User: The target is a plasmid stabilization system protein: MKYKAIVRHEAENDLKEAFSWYEDKRKGLGYDFLLQIDAGIRFIERNPKIHPEEYKRTRKHLIKRFPYKIIYLVEQEKIIVLAVIHSRRSSKIIKKRIEIS
The starting binder is a nanobody: QWQLVESGGGLVQAGGSLRLSCTASGFTISPFIMGWYRQTAGNEREWVAWIDSSGSTNYADSVKGRFTISRDNAKNTVYLQMNSLKPEDTAVYYCAALRFSGGGVLFRMYWGQGTPVTVSS

Modelled complex:
Amino acid sequence: MKYKAIVRHEAENDLKEAFSWYEDKRKGLGYDFLLQIDAGIRFIERNPKIHPEEYKRTRKHLIKRFPYKIIYLVEQEKIIVLAVIHSRRSSKIIKKRIEIS
Amino acid sequence: QWQLVESGGGLVQAGGSLRLSCTASGFTISPFIMGWYRQTAGNEREWVAWIDSSGSTNYADSVKGRFTISRDNAKNTVYLQMNSLKPEDTAVYYCAALRFSGGGVLFRMYWGQGTPVTVSS
């Protein structure tokens, strides 16, 4: 089974915002963040159903080193990355993102 | 098929220099942020340097002043000039490419296979 990740525009904006915030804190920290996000997305592609379904069939994956989670859906042979948000935030805040997919 | 191929690694004495190259095939690097990471045994990869599409550069503190990243879009190649090498610089060095799509469809870091660098005392 081969899954490919599609990062939604809103999730790409989440990545850009987090990247900029970390780079403002320390040069290179944003690039380390993106490394962990990429590794997380590749892990999800290999293990799409490892995490339980939660709010509106979304699943969450916590990344290493940073307090962020990847919120995604599994559809057929695709991984839909809906959000990349702080690990303490509720998945319910992405309700609108789910409805426009 | 999209590939990044690193070269220029090897064994060098402390205080010496090496120039790493990374050539892309299957895509053009001009719109990409290009960079170098390194990995020592038993550790996670760490960021070394990045150069964006406009030529702006950033470096990890541990290499600042000693390493220089550059790009030659006409040759589809990015370079890492490594001077004043220390034993602590011993690692496998990986080339990376990243582009934010602007349209929100694809995000993926593209990686080379790595080139080993050993700095002996």
């Amino acid at each position: 089974m081969k899954y490919k990740a599609i990062v939604r525009h809103e999730a790409e904006n989440d990545l850009k915002e987090a990247f900029s915030w970390y780079e403002d804190k320390r040069k290179g920290l944003g690039y380390d963040f993106l490394l962990q996000i990429d590794a997380g997305i590749r892990f999800i592609e290999r293990n799409p159903k490892i995490h339980p379904e939660e709010y509106k069939r979304t699943r969450k994956h916590l990344i290493k080193r940073f307090p962020y989670k990847i919120i995604y859906l599994v559809e057929q042979e695709k991984i839909i990355v809906l959000a990349v948000i702080h690990s303490r935030r509720s998945s319910k805040i992405i309700k609108k993102r789910i409805e426009i997919s | 098929q999209w590939q990044l191929v690193e070269s220029g690694g090897g064994l060098v004495q402390a205080g010496g220099s090496l120039r790493l190259s990374c050539t892309a095939s299957g895509f053009t690097i001009s719109p990409f942020i290009m960079g170098w990471y390194r990995q020592t045994a038993g550790n996670e990869r760490e960021w070394v340097a990045w150069i964006d599409s406009s030529g702006s550069t950033n470096y990890a503190d541990s290499v600042k002043g000693r390493f220089t990243i550059s790009r030659d879009n006409a040759k589809n190649t990015v370079y890492l000039q490594m001077n004043s090498l220390k034993p602590e610089d011993t690692a496998v060095y990986y080339c990376a490419a990243l582009r934010f799509s602007g349209g929100g469809v694809l995000f993926r870091m593209y990686w080379g296979q790595g080139t080993p660098v050993t700095v002996s005392s």
Where do they meet?

Advisor: The site is mostly helical, with a strand at its edge. Numbering runs sequentially along each chain, without an antibody scheme. The binder's CDR3 reaches target V7 on the strand and helical residues including E12, L15, L34 and D38. Its framework and CDR2 cover target K27, G28, Y31, L35 and Q36. All structures and outcomes here are computed, and none of these binders has been made or measured.

User: What does N58D/G104L do?

Advisor: Binder N58 in CDR2 grazes target K27, while G104 in CDR3 brushes target V7, R8, H9 and E12. The mutant comes out behind in the prediction, so the starting sequence remains the working design. It has no reliable placement on the target, and neither mutation can be blamed separately.

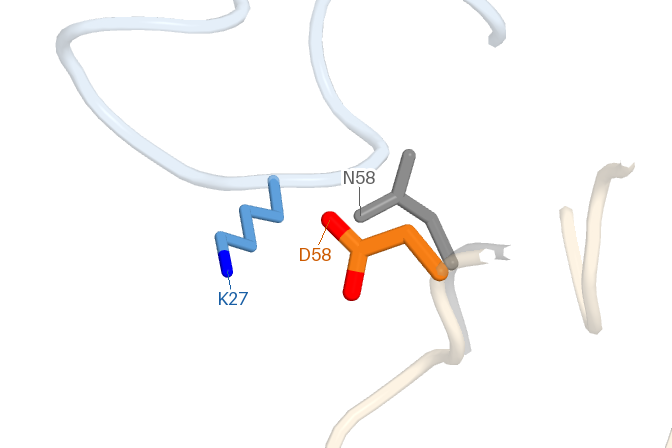
N58D is shown beside target K27, with the old side chain gray, the new one orange and target residues blue. Each close-up shows one of several predicted models, with close polar atoms joined by dashes; only those that persist from model to model count as bonds in the text.

User: And G102P?

Advisor: This CDR3 glycine lightly touches target H9 and E12. Proline is predicted to be damaging and is dropped. The binding arrangement becomes uncertain, perhaps because proline forbids a backbone shape that glycine allows.

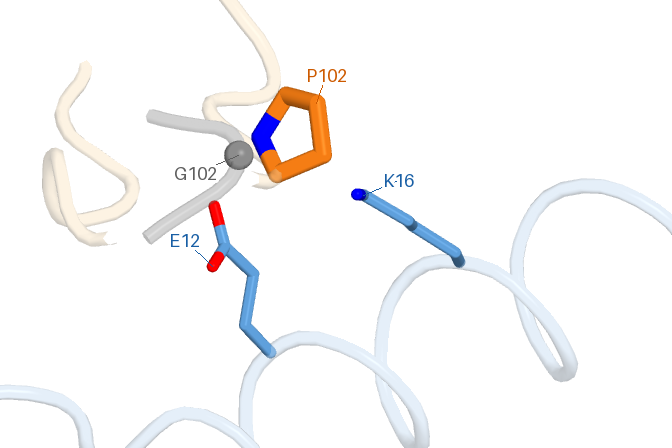
G102P is shown with target E12 and K16.

User: What about L106G?

Advisor: L106, also in CDR3, makes only glancing contact with target A5. Predicted binding is stronger, and L106G enters the working design. The glycine skims target E12. Binder I33 and L98 gain contact with target Y31, and binder M109 with target L34, while binder F107 leaves target V7 and I41 and binder R108 leaves target R42. Removing a little-used side chain may let the loop settle differently.

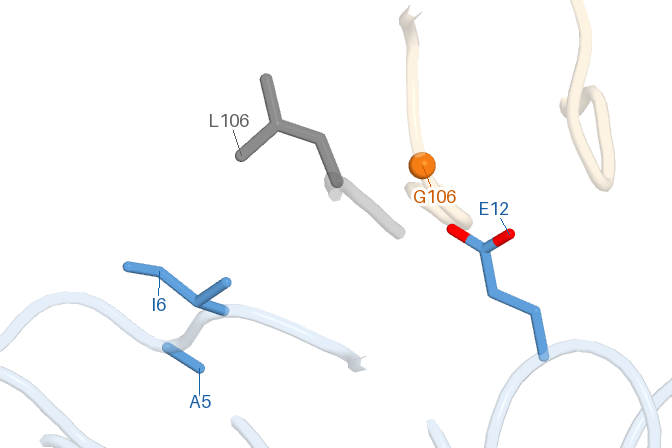
L106G appears with target A5, I6 and E12.

User: How does W50H/F100E fare?

Advisor: W50 in CDR2 rests against target Y31, and F100 in CDR3 against target L15, K16, F19 and L34. The pair is expected to hurt and is left out. Histidine keeps the Y31 contact and adds a hydrogen bond, but glutamate finds no lasting partner, and binder Y37 loses its hydrogen bond to the Y31 backbone. A charge facing a largely hydrophobic patch is a plausible cause, though the two mutations are not separated.

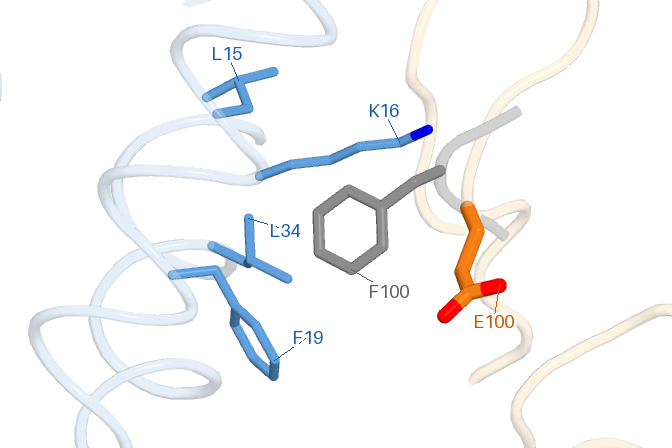
F100E is drawn with target L15, K16, F19 and L34.

User: What happens with I33N?

Advisor: I33 in CDR1 lies against target Y31. Asparagine is predicted to be tolerated, with no clear gain, so isoleucine stays. N33 hydrogen-bonds to Y31, and binder F107 regains target V7 and I41. Tyrosine offers both a ring and a hydroxyl, which may let it accept either kind of neighbor.

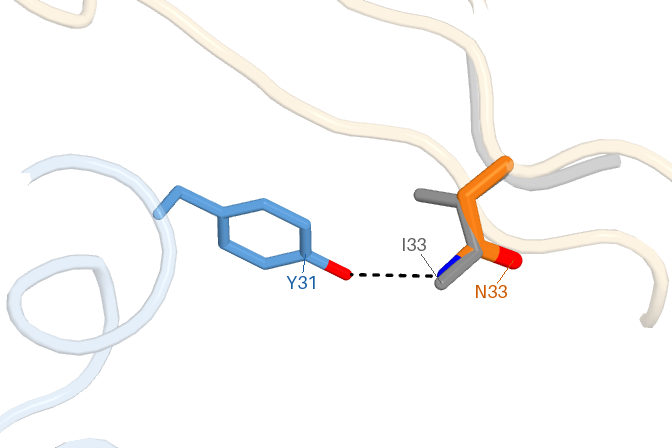
I33N is shown next to target Y31.

User: And F100Q?

Advisor: The binder's phenylalanine sits among target L15, K16, F19 and L34. Predicted binding is far weaker with glutamine, and F100 is retained. No dependable binding arrangement emerges. A flexible amide probably cannot replace a broad nonpolar ring against these side chains.

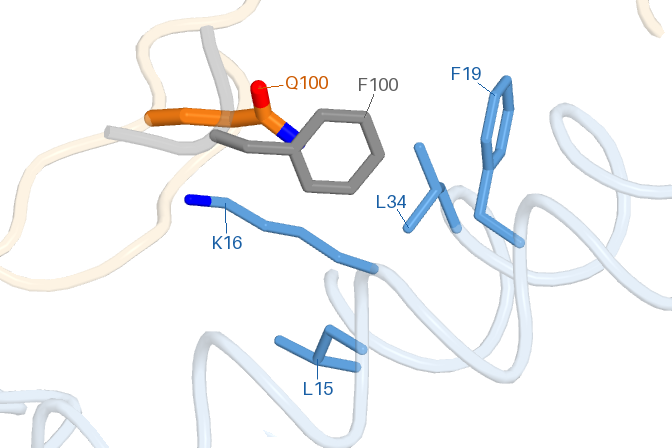
F100Q appears with target L15, K16, F19 and L34.

User: What does F100D/F107Q do?

Advisor: Both CDR3 rings touch target L15 and L34, and F100 also reaches target K16 and F19. This mutant falls far behind in the prediction and is discarded. Its position on the target is unresolved. Making both residues polar likely strips the hydrophobic center from the interface, although their shares of the loss are unknown.

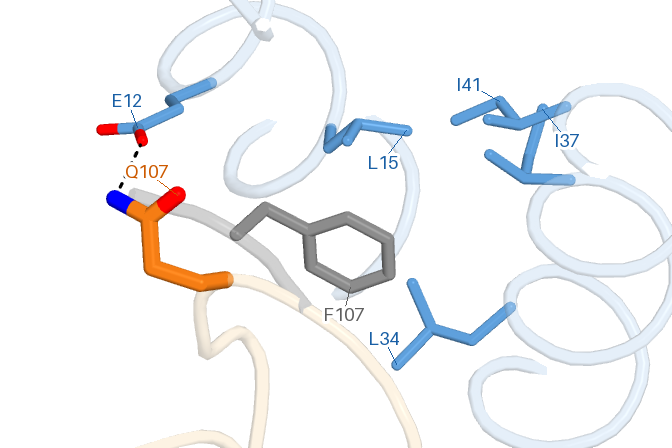
F107Q is shown with target E12, L15, L34, I37 and I41.

User: How about I33F/V105Y?

Advisor: Binder I33 contacts target Y31, whereas V105 in CDR3 has no consistent partner in the working design. Predicted binding is about the same, and neither mutation is kept. F33 still meets Y31, and Y105 grazes target E12. The binder's G106 backbone bonds to E12 and its F107 regains target V7 and I41, but its L98 loses target Y31 and L34. These gains and losses may cancel.

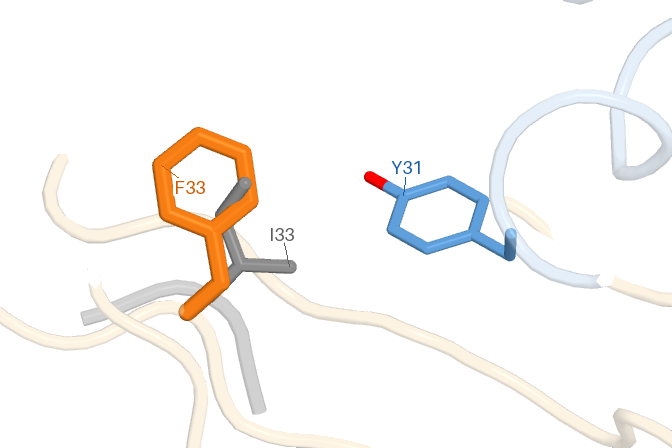
I33F is drawn beside target Y31.

User: And F107W?

Advisor: Binder F107 leans on target L15 and L34. Tryptophan comes out level in the prediction, so phenylalanine stays. The larger ring contacts target V7, E12, L15, I37, D38 and I41, with a backbone hydrogen bond to E12, and the binder's M109 backbone bonds to target R42. There seems to be room for a bigger aromatic, but wider contact brings no evident benefit.

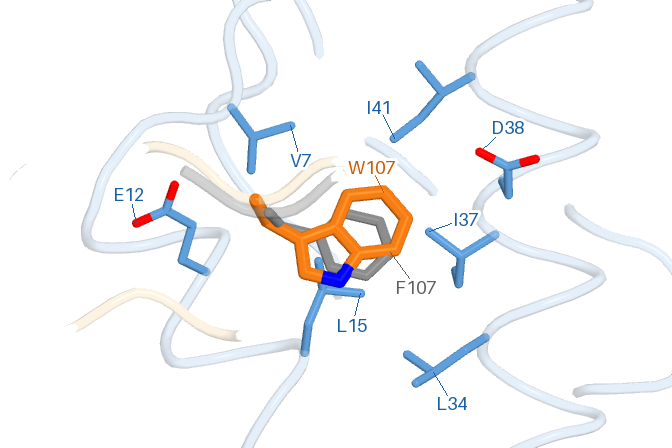
F107W appears among target V7, E12, L15, L34, I37, D38 and I41.

User: What is the effect of L98Q?

Advisor: L98 in CDR3 touches target Y31 and L34. The mutation is expected to hurt and is not adopted. Glutamine keeps Y31 but loses L34. Binder M109 also loses L34, and binder Y37 loses its bond to the Y31 backbone. A salt bridge gained between binder R108 and target E45 apparently fails to offset the poorer nonpolar packing.

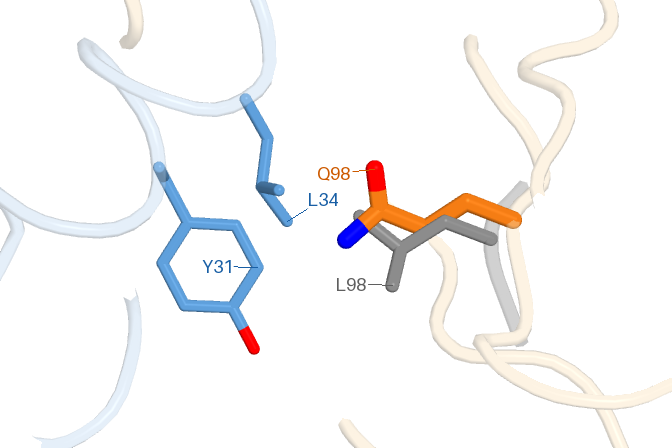
L98Q is shown with target Y31 and L34.

User: What about F107R?

Advisor: The ring being replaced contacts target L15 and L34. Arginine is predicted to be severely damaging, leaving the working design unchanged. The mutant cannot be placed with confidence, and the likely problem is the cost of burying a charge between leucines.

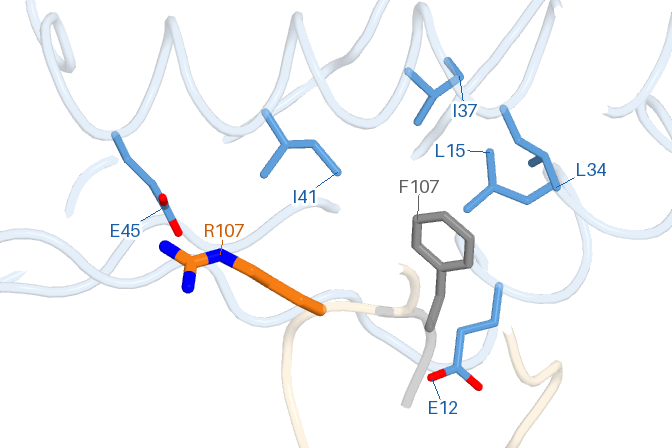
F107R is laid onto the earlier design's pose, with target E12, L15, L34, I37, I41 and E45.

User: And N58L/F107Y?

Advisor: Binder N58 now rests on target K27, and binder F107 on target L15 and L34. Predicted binding is weaker, so both mutations are dropped. There is no trustworthy structure to explain this. The tyrosine hydroxyl may suit a nonpolar surface poorly, but N58L could equally be responsible.

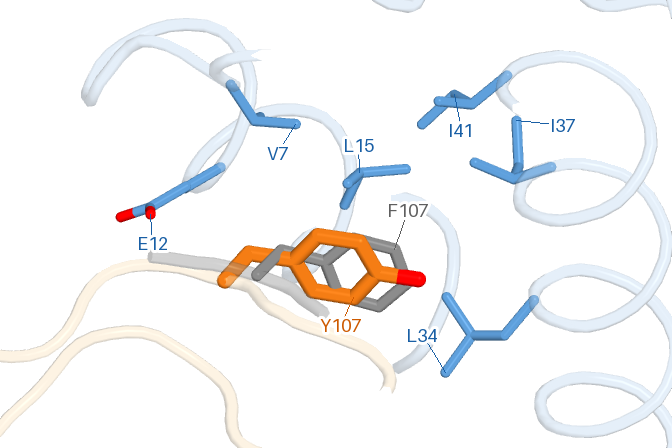
F107Y is drawn with target V7, E12, L15, L34, I37 and I41.

User: How does G104D fare?

Advisor: G104 has no persistent target contact in the working design. Aspartate is predicted to be advantageous and is carried forward with L106G. It only brushes target I6, but binder F107 recovers target V7 and the binder's M109 backbone bonds to target D38, while binder Y37 loses its bond to target Y31. The aspartate's own contact explains little, so the effect may come through loop shape.

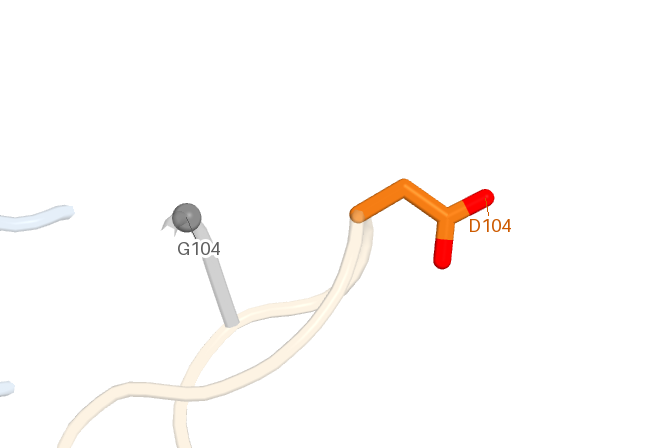
G104D is shown with the old binder laid onto the new pose and no target residue close enough to draw.

User: What does F100N/V105E do?

Advisor: Binder F100 covers target L15, K16, F19 and L34. Binder V105 now touches target K4 and shares a backbone hydrogen bond with target V7. The mutant comes out far behind in the prediction and is set aside. Its binding arrangement is unclear, and either losing the ring or disturbing the strand pairing could contribute.

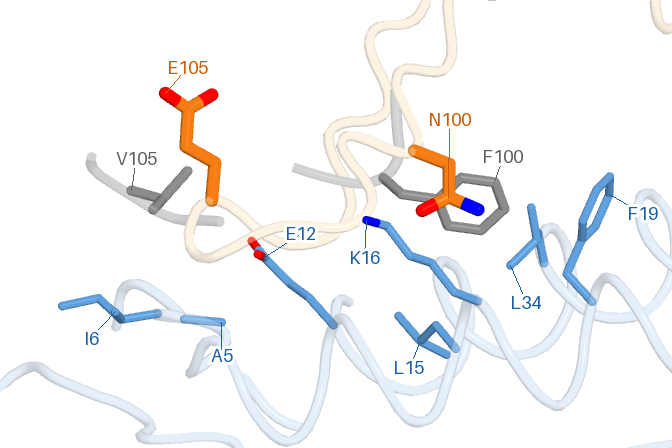
F100N/V105E is laid onto the earlier design's pose, with target A5, I6, E12, L15, K16, F19 and L34.

User: And F100N alone?

Advisor: This takes the same ring away from target L15, K16, F19 and L34 while sparing binder V105. Predicted binding is again far weaker, and F100 stays. With no settled placement here either, F100N is enough for a large loss, probably because asparagine is too small and polar for the patch. The effect of V105E alone remains unknown.

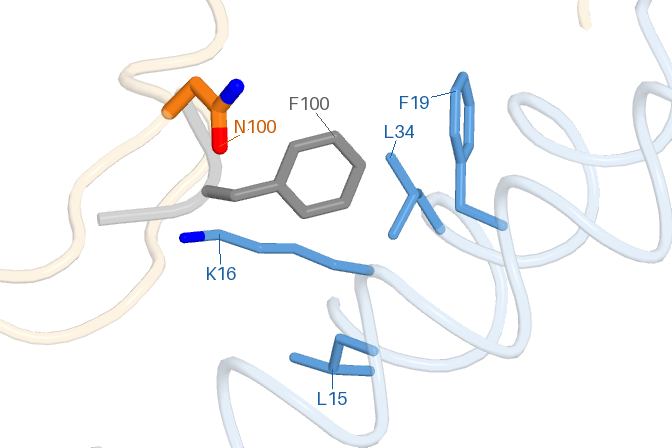
F100N appears with target L15, K16, F19 and L34.

User: What about I33D?

Advisor: Binder I33 still lies against target Y31. Aspartate makes no appreciable difference to the prediction and is not kept. Like asparagine, it hydrogen-bonds to Y31, suggesting that hydrophobic contact from this position is dispensable.

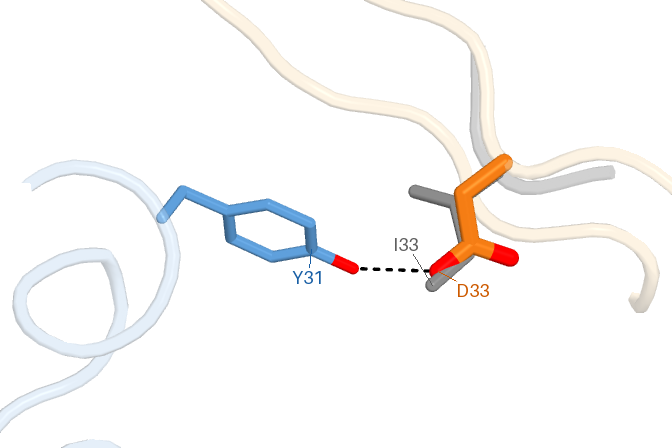
I33D is shown beside target Y31.

User: What happens with F107A?

Advisor: Binder F107 now contacts target V7, L15 and L34, and its backbone bonds to target E12. Alanine is expected to hurt badly, so the ring is retained. The modelled complex becomes unreliable. Since alanine adds no polarity, the loss suggests that this position needs bulk as well as hydrophobicity.

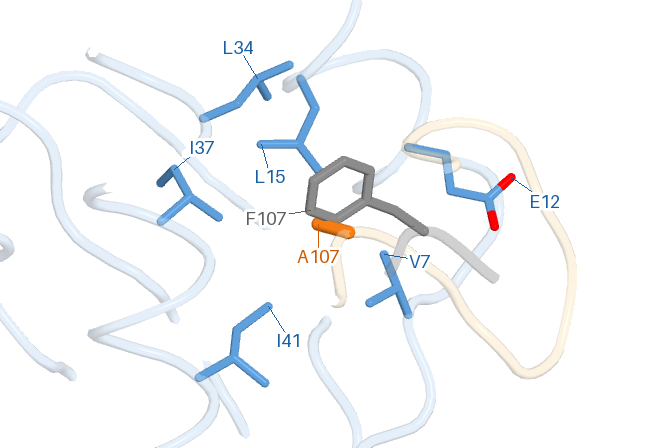
F107A is drawn with target V7, E12, L15, L34, I37 and I41.

User: How about G103Y/V105P?

Advisor: G103 in CDR3 has no regular partner, while V105 touches target K4 and pairs with the backbone of target V7. The mutant comes out ahead in the prediction, and both mutations join the working design. Y103 skims target E12, and P105 keeps the V7 bond but not the K4 contact. The backbones of binder S101 and G102 gain hydrogen bonds to E12, and binder F100 trades target F19 for E12. Proline can still accept a hydrogen bond through its carbonyl and may steady the loop, but neither mutation can be credited alone.

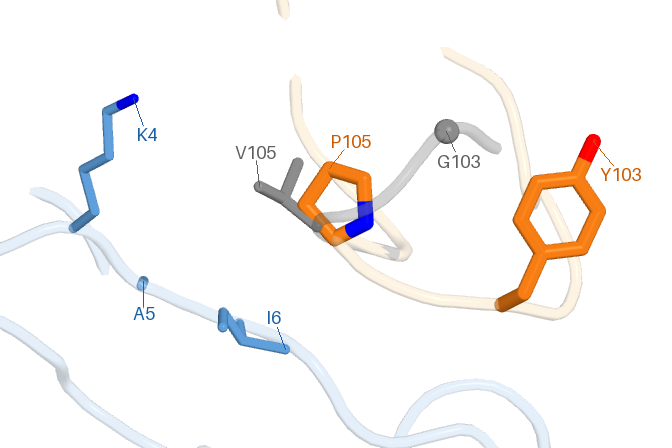
G103Y/V105P is shown with target K4, A5 and I6.

User: And I33P?

Advisor: The binder's isoleucine contacts target Y31. Proline is expected to help and is taken into the working design. P33 makes no sustained target contact, and binder L98 also loses Y31. However, binder D104 gains a salt bridge to target K4, and binder F107 reaches target I41. The benefit is probably indirect, perhaps from a CDR1 shape that lets CDR3 sit better.

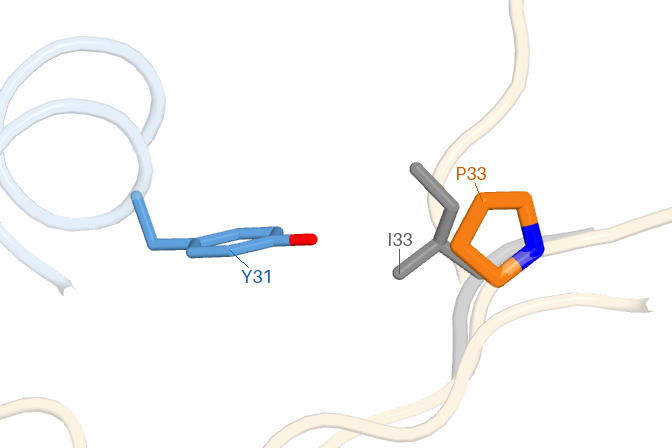
I33P appears beside target Y31.

User: Which design is best overall?

Advisor: The one carrying I33P/G103Y/G104D/V105P/L106G, whose predicted binding is far stronger than the starting design's, with a confidently modelled interface: QWQLVESGGGLVQAGGSLRLSCTASGFTISPFPMGWYRQTAGNEREWVAWIDSSGSTNYADSVKGRFTISRDNAKNTVYLQMNSLKPEDTAVYYCAALRFSGYDPGFRMYWGQGTPVTVSS

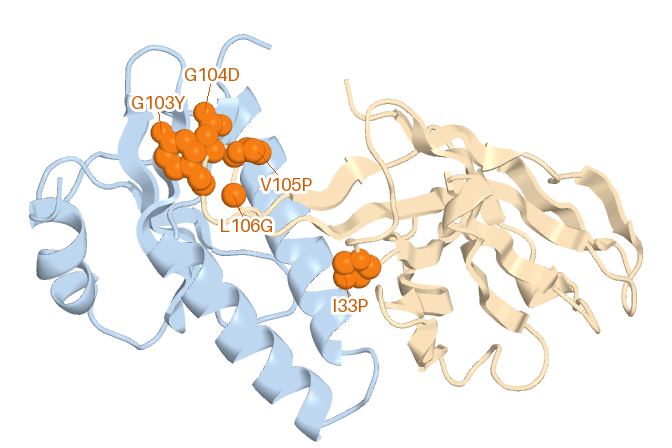
The whole final complex is shown with the target pale blue, the binder pale orange and side chains that differ from the start as orange spheres.

User: What does this target want from a binder?

Advisor: The predictions favor large hydrophobic rings at binder positions 100 and 107, around target L15 and L34. Phenylalanine suits both, and tryptophan is tolerated at 107. Nearby, leucine is preferred to glutamine at binder position 98.

Between the rings, they favor a loop that offers backbone hydrogen bonds to target E12 and V7. That loop has glycine at 102 and 106, aspartate at 104 near target K4, and Y103 together with P105. Binder position 33 accepts varied chemistry but does best with proline.

Around this center, binder W47 and W50 meet target Y31, binder Y37 and W111 meet target L35, and binder M109 and W111 hydrogen-bond to target D38, though no mutant isolates their contributions. The predictions argue against proline at 102 and, most strongly, against polar or charged replacements at 100 and a small or charged side chain at 107.